# Tuning a nanobody against a Curtissbacteria peptidase domain

The target is a peptidase S24/S26A/S26B/S26C domain-containing protein from Candidatus Curtissbacteria, or possibly one domain of it.

Target sequence: MRLLPFSRFIVHEHSMIPAYKPGDHVLTFNWSLPRVGDVVVFMQQGKSFIKRIEKVENGEVFISGDNKKESAKFSPIDQKDIIGKVIFRY

Starting nanobody: EVQLVESGGGLVQPGGSLTLSCAASGFTFSNYVMAWYRQAPGKKRELVAGVAPNGEAEYMDSVKGRFTISRDNAKNSVYLQMNSLRAEDTAVYYCAAYSLGPSGPDYWGQGTLVTVSS

Backbone model:
């Protein structure tokens, strides 16, 4: 079994264009605290998502997509649902 | 035919410094995250630091500010600069390669011993 400080994901969504496009591969580092400006992968209802952290307040993490044409409002997420911080795109 | 060969371990006094090196061969270095792990006597192996092909580095909190990981892609080498060493840093240090490919295997070195003692 592999030690899980890193994970790999493939981007399927358009919410992070232009920085991340469908088909991009990303590597996460899974053992860091969330900070404003980080791009993170998180889990909700069995699905993974990629978004940018806009604010961290009272244990809640406020996220958004970079693609303003898809500027849906998102509920804050719990820090425990974050898989990791994106550190490398390939 | 894959090799990860660590060097630079030894005996050092508390507060001292040491540089570990890892020479890699037999695989495409730029397709791997490189990392240092350590294992102290009677403890589980733990991550120390990792570095992506572009040089982006991450550290466990226990070493942040004291250790620096770096890589030289032209020399297929990864380094760990260890400063302000403490007795709790005593361990066997392992170089590791974590594949960025979907089916690529991970690789491990045999380790180099660092002893921090007065």
């Amino acid at each position: 079994m592999r030690l899980l400080p890193f994970s790999r994901f493939i981007v399927h969504e358009h919410s992070m264009i232009p920085a991340y496009k469908p088909g991009d591969h990303v590597l996460t580092f899974n053992w860091s605290l969330p900070r404003v400006g980080d791009v993170v992968v998180f889990m909700q209802q069995g699905k993974s998502f990629i978004k940018r952290i806009e604010k961290v307040e009272n244990g809640e993490v406020f996220i958004s997509g970079d693609n303003k044409k898809e500027s849906a409002k998102f509920s804050p997420i719990d820090q425990k649902d974050i898989i990791g911080k994106v550190i490398f795109r390939y | 035919e894959v090799q990860l060969v660590e060097s630079g371990g030894g005996l050092v006094q508390p507060g001292g410094s040491l540089t570990l090196s890892c020479a890699a061969s037999g695989f495409t270095f730029s397709n791997y995250v490189m990392a240092w792990y350590r294992q102290a006597p009677g403890k589980k192996r733990e991550l120390v630091a990792g570095v992506a092909p572009n040089g982006e580095a991450e550290y466990m909190d226990s070493v942040k500010g004291r250790f620096t990981i770096s890589r030289d892609n032209a020399k297929n080498s990864v380094y760990l600069q260890m400063n302000s060493l403490r007795a709790e840093d005593t361990a066997v240090y392992y170089c590791a390669a974590y594949s960025l490919g979907p089916s690529g295997p991970d690789y491990w070195g045999q380790g180099t011993l660092v002893t921090v003692s007065s």

All structures and binding effects here are computed, not measured. Residues are numbered sequentially along each chain, without an antibody scheme.

The site centers on the target's strand residues F6, L27, F29, I87, F88 and Y90. The nanobody's CDR2 loop covers target F29, I87 and F88, while CDR3 reaches target F6, R8, L27, F88 and Y90. Framework residues L47 and M60 rest against W31 in a target loop. The starting design is the first running best.

## A52W

The A52W variant is predicted to bind less strongly. In CDR2, the small A52 sits against target F88. Tryptophan yields no reliable pose, which suggests there is too little room for its rings.

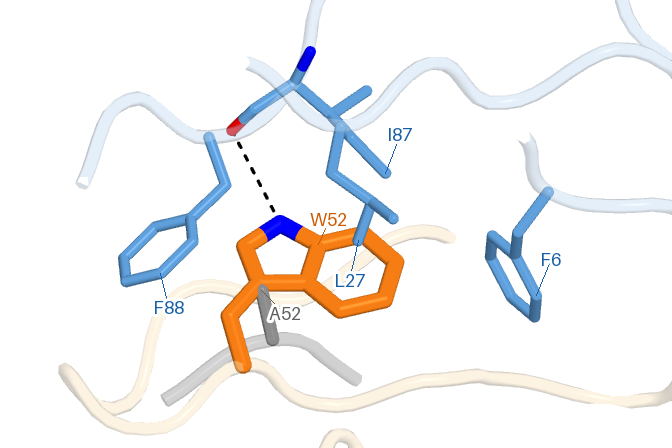
A52W near target F6, L27, I87 and F88, with the old side chain gray, the new one orange and target residues blue. Only one of the repeated predictions is pictured each time, with dashes for its possible hydrogen bonds; a bond that most other predictions lack is treated as absent in the text.

## G101N

The binder with G101N is a far stronger predicted hit than the running best. In CDR3, glycine only grazes target R8, whereas asparagine hydrogen-bonds to it, a plausible source of the gain.

Neighboring contacts shift too. Binder P102 gains target F6 and S7, and binder Y98 gains target P5 but loses its hydrogen bond to the target's F6 backbone. Binder V33 and Y98 both leave target L27. G101N is carried forward.

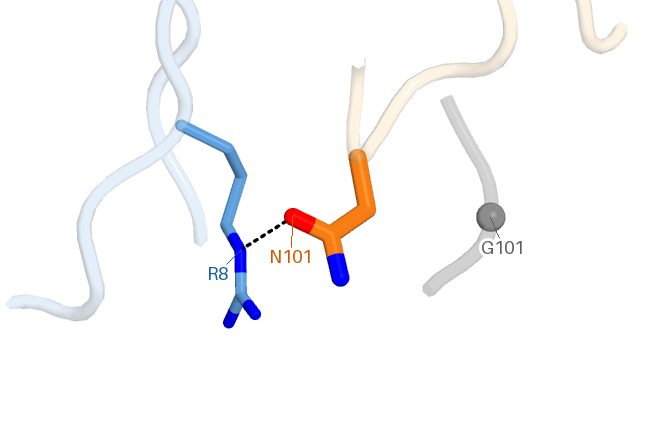
G101N beside target R8, with the old binder laid onto the new pose.

## A52F+E58Y+L100Q

Modelled engagement of the target by the A52F+E58Y+L100Q variant wanes sharply. The changes replace two residues touching target F88, along with E58, which forms a salt bridge to target K85. No dependable pose emerges, and no single change can be blamed.

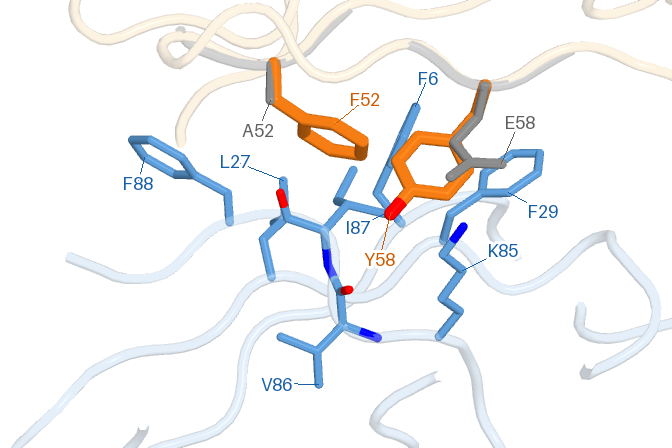
E58Y and A52F laid onto the earlier pose, near target F29, K85, I87 and F88.

## E58F+Y98D+P102R

The binder with E58F+Y98D+P102R is expected to underperform the running best by far. Y98 and P102 in CDR3 both lie against target F6, where charged replacements could be costly to bury. The pose is uncertain, however, and E58F may also contribute.

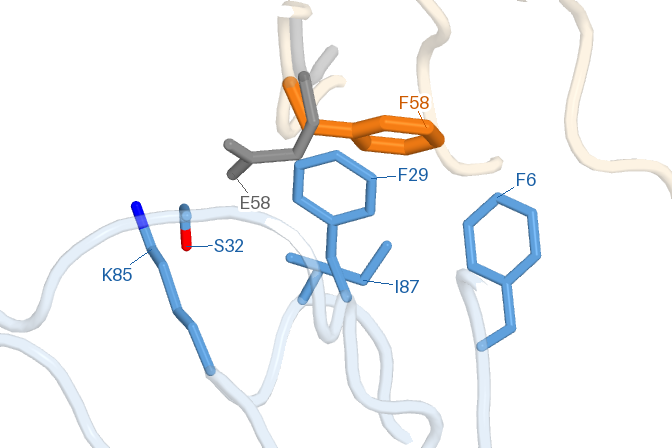
E58F among target F6, F29, S32, K85 and I87.

## E56D

Predicted binding under E56D is greatly impaired. E56 in CDR2 leans on target I87, which the shorter aspartate hardly reaches. The charge is the same, so length may matter, though this small contact change does not fully explain the drop.

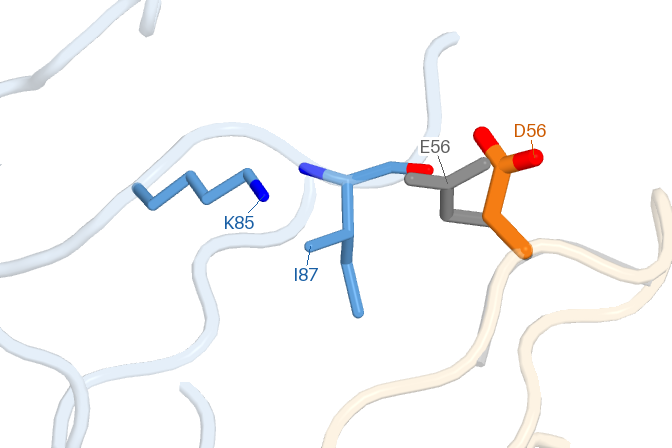
E56D beside target K85 and I87.

## E58D

The E58D variant is computed to bind much less strongly. Aspartate at this CDR2 position keeps the contact with target F29 and the salt bridge to target K85, and adds a hydrogen bond to target S32. It loses target I87, however, a nonpolar contact that may outweigh the gains here and elsewhere.

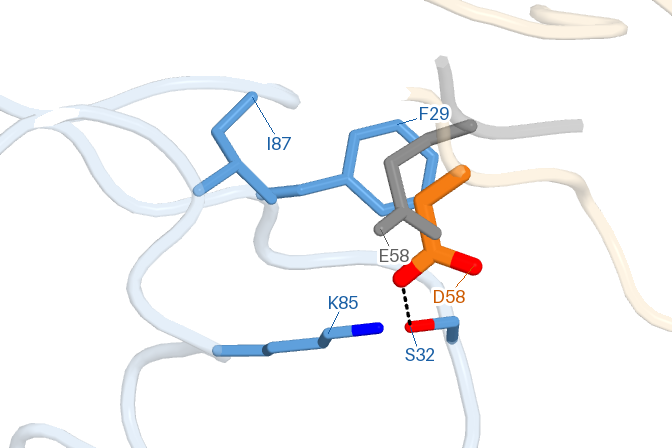
E58D with target F29, S32, K85 and I87.

## P102V

The binder with P102V is a far weaker predicted hit than the running best. Proline nestles against target F6, S7 and L27, while valine finds no lasting contact. Binder N101 also loses its hydrogen bond to target R8, suggesting that proline's ring helps shape CDR3.

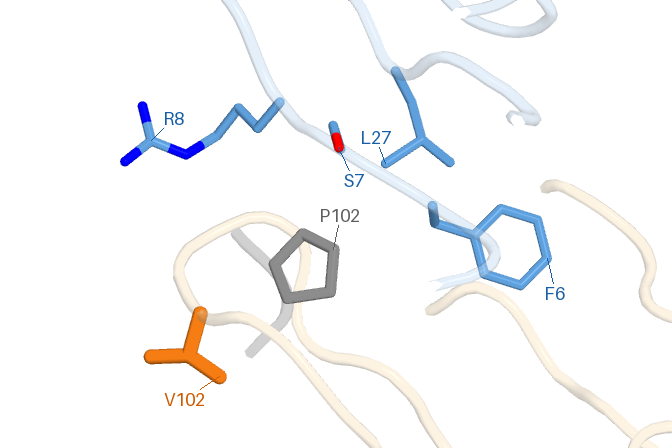
P102V with target F6, S7, R8 and L27.

## Y98W

Computed engagement by the Y98W variant falls steeply. Tyrosine fits against target P5 and F6, but the tryptophan variant cannot be placed reliably. The larger ring system may not fit.

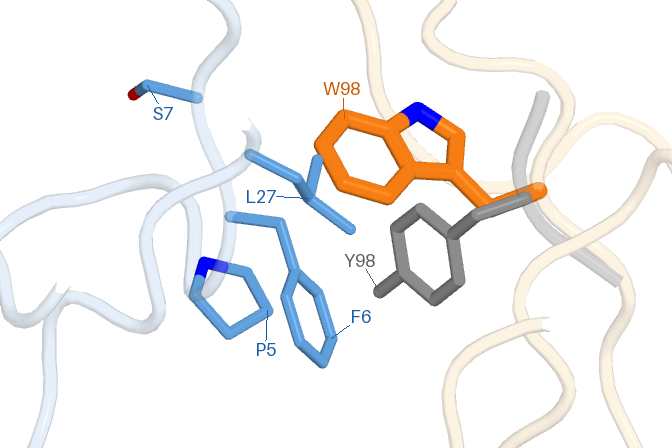
Y98W near target P5, F6, S7 and L27.

## S103P

The binder with S103P is predicted to trail the running best badly. S103 in CDR3 only brushes target L4, and proline makes no stable contact. The damage may be indirect: proline restricts the backbone, and neighboring P102 loses target F6 and L27.

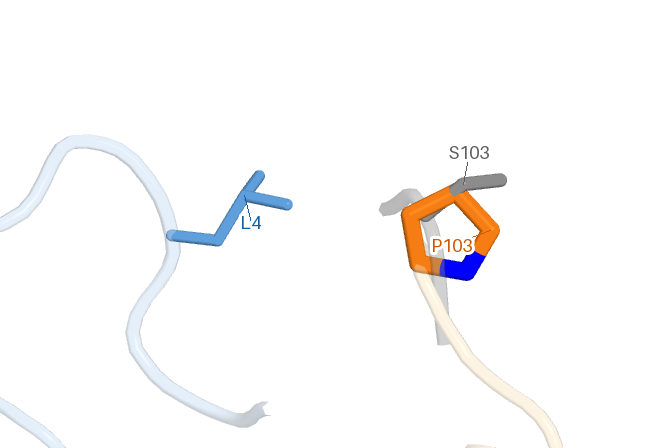
S103P beside target L4.

## N54L

Modelled binding under N54L is severely impaired. N54 in CDR2 touches target F88, yet the more hydrophobic leucine gives no trustworthy pose. Asparagine can adopt turn conformations that leucine disfavors, a possible cause that the contacts cannot confirm.

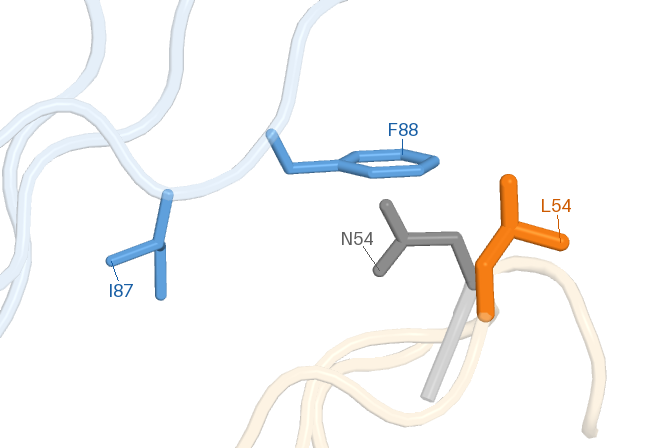
N54L beside target I87 and F88.

## L100Y

The L100Y variant is expected to bind far less strongly. L100 in CDR3 presses against target F88 and Y90, and its backbone hydrogen-bonds to the latter. Tyrosine leaves the pose unresolved, perhaps because its long, flat side chain cannot fit where leucine does.

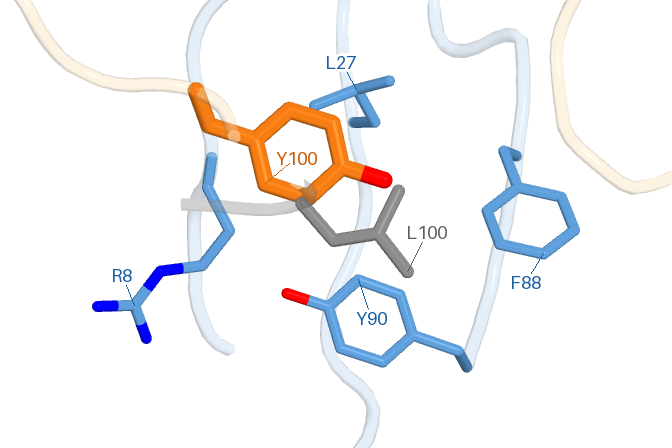
L100Y laid onto the earlier pose, near target R8, L27, F88 and Y90.

## E58I

The binder with E58I is a stronger predicted hit than the running best. Isoleucine gives up the salt bridge to target K85, keeps target F29 and I87, and adds target F6. This hydrophobic patch seems to reward nonpolar packing more than a charge pair. E58I joins G101N in the running best.

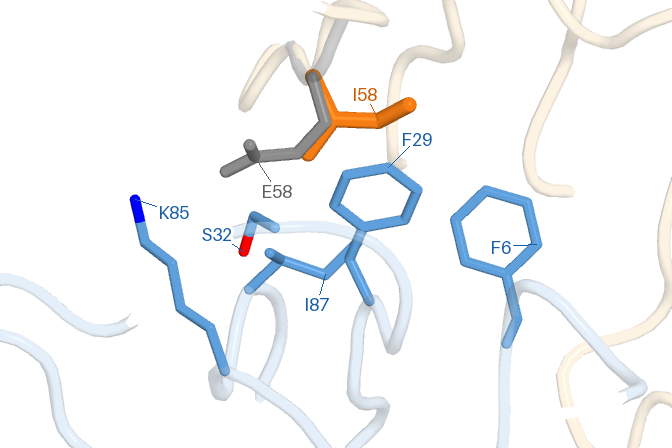
E58I among target F6, F29, S32, K85 and I87.

## N101W

Predicted engagement by the N101W variant wanes. Tryptophan lies against target R8 but lacks asparagine's hydrogen bond to it. A polar partner apparently suits this arginine better than an aromatic surface does.

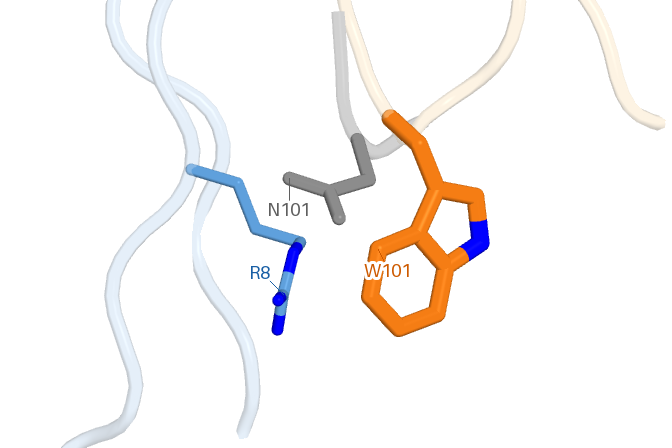
N101W beside target R8.

## L100D

The binder with L100D is computed to fall far short of the running best. Leucine now contacts target L27, F88 and Y90, while aspartate produces no credible pose. Stripping water from a carboxylate on that largely nonpolar surface is probably costly.

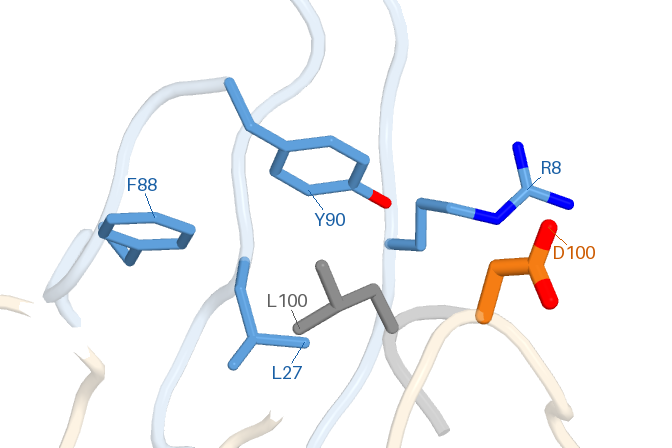
L100D near target R8, L27, F88 and Y90.

## P102Y

Binding under P102Y is predicted to be impaired. Tyrosine keeps target L27 but trades target F6 and S7 for R8. Meanwhile, binder L100 loses its hold on target F88 and Y90, backbone hydrogen bond included, so the larger ring may displace the loop.

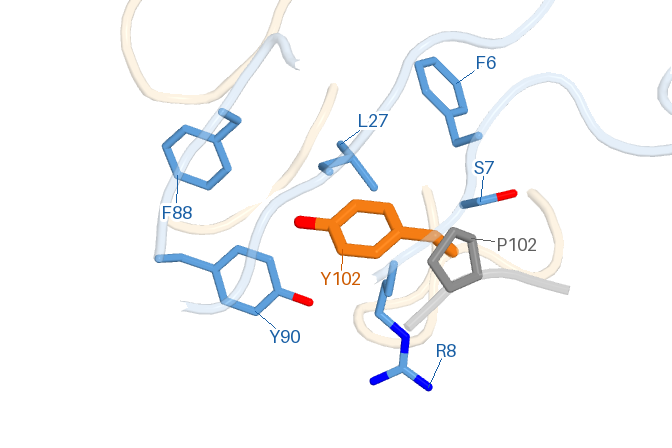
P102Y with target F6, S7, R8, L27, F88 and Y90.

## Y98L

The Y98L variant is modelled as binding much less strongly. Leucine retains target F6 but misses target P5. Amid other shifts, binder L47 loses target W31 and binder N54 loses target F88. An aromatic ring of the right size may help seat the whole nanobody.

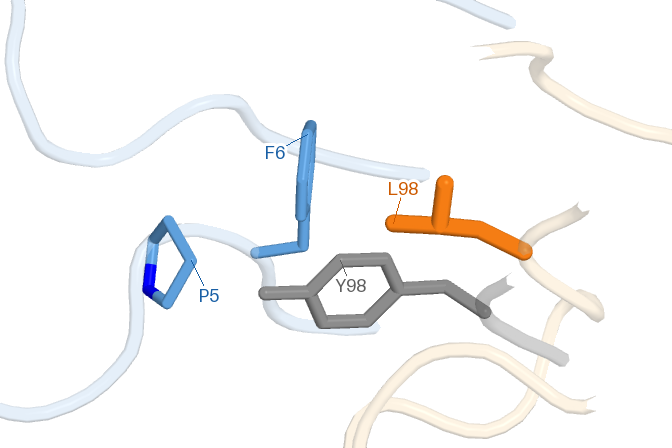
Y98L beside target P5 and F6.

## P102T

The binder with P102T is a much weaker computed hit than the running best. Like valine, threonine keeps none of proline's steady contacts with target F6, S7 and L27. Since a polar and a nonpolar replacement fare alike, shape is the likelier cause.

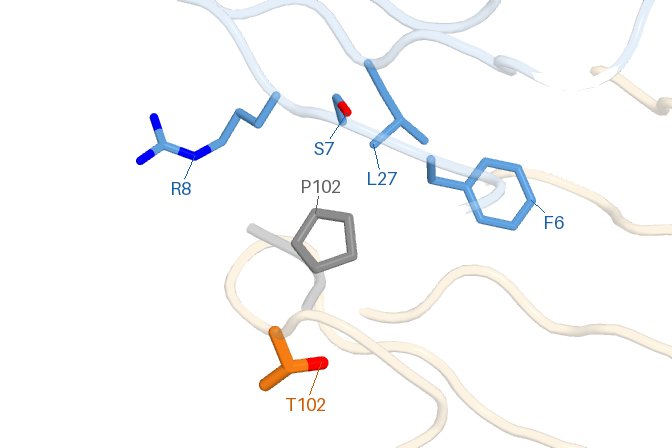
P102T with target F6, S7, R8 and L27.

## I58V+Y59F+Y98F

Predicted engagement by the I58V+Y59F+Y98F variant intensifies, and all three changes are kept. Like their predecessors, V58 touches target F6, F29 and I87, F59 in CDR2 skims target F29, and F98 meets target P5 and F6. These unchanged contacts do not explain the gain, and no one change can take the credit.

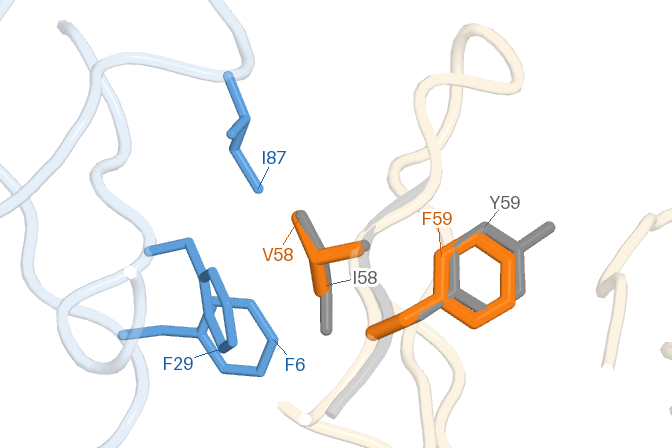
I58V and Y59F near target F6, F29 and I87.

## The resulting design: E58V+Y59F+Y98F+G101N

This last variant is the best overall. Its interface is modelled with confidence, and it is predicted to bind far better than the start.

Final sequence: EVQLVESGGGLVQPGGSLTLSCAASGFTFSNYVMAWYRQAPGKKRELVAGVAPNGEAVFMDSVKGRFTISRDNAKNSVYLQMNSLRAEDTAVYYCAAFSLNPSGPDYWGQGTLVTVSS

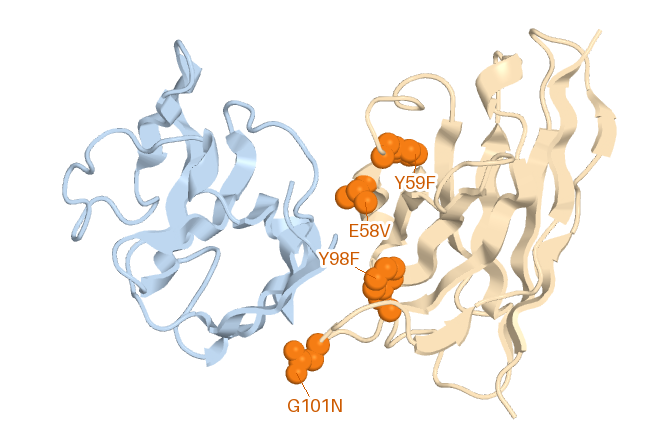
The final complex, with the target pale blue, the binder pale orange and side chains that differ from the start as orange spheres.

## What this target wants from a binder

The predictions favor closely fitted nonpolar side chains. Binder position 58 suits valine or isoleucine against target F6, F29 and I87, and position 98 suits phenylalanine or tyrosine against target P5 and F6. Binder L100 covers target F88 and Y90, while binder P102 covers target F6, S7 and L27.

Asparagine is preferred at binder position 101, near target R8, although its hydrogen bond is not among the final model's steady contacts. In CDR2, the predictions favor keeping the small A52 and polar N54 beside target F88, and the reach of E56 toward target I87.

They argue against bulky rings at binder positions 52, 100 and 101, aspartate at 56, 58 or 100, leucine at 54 or 98, and tryptophan at 98. They also discourage replacing P102 or adding proline at 103, where a local change can cost neighboring residues their contacts.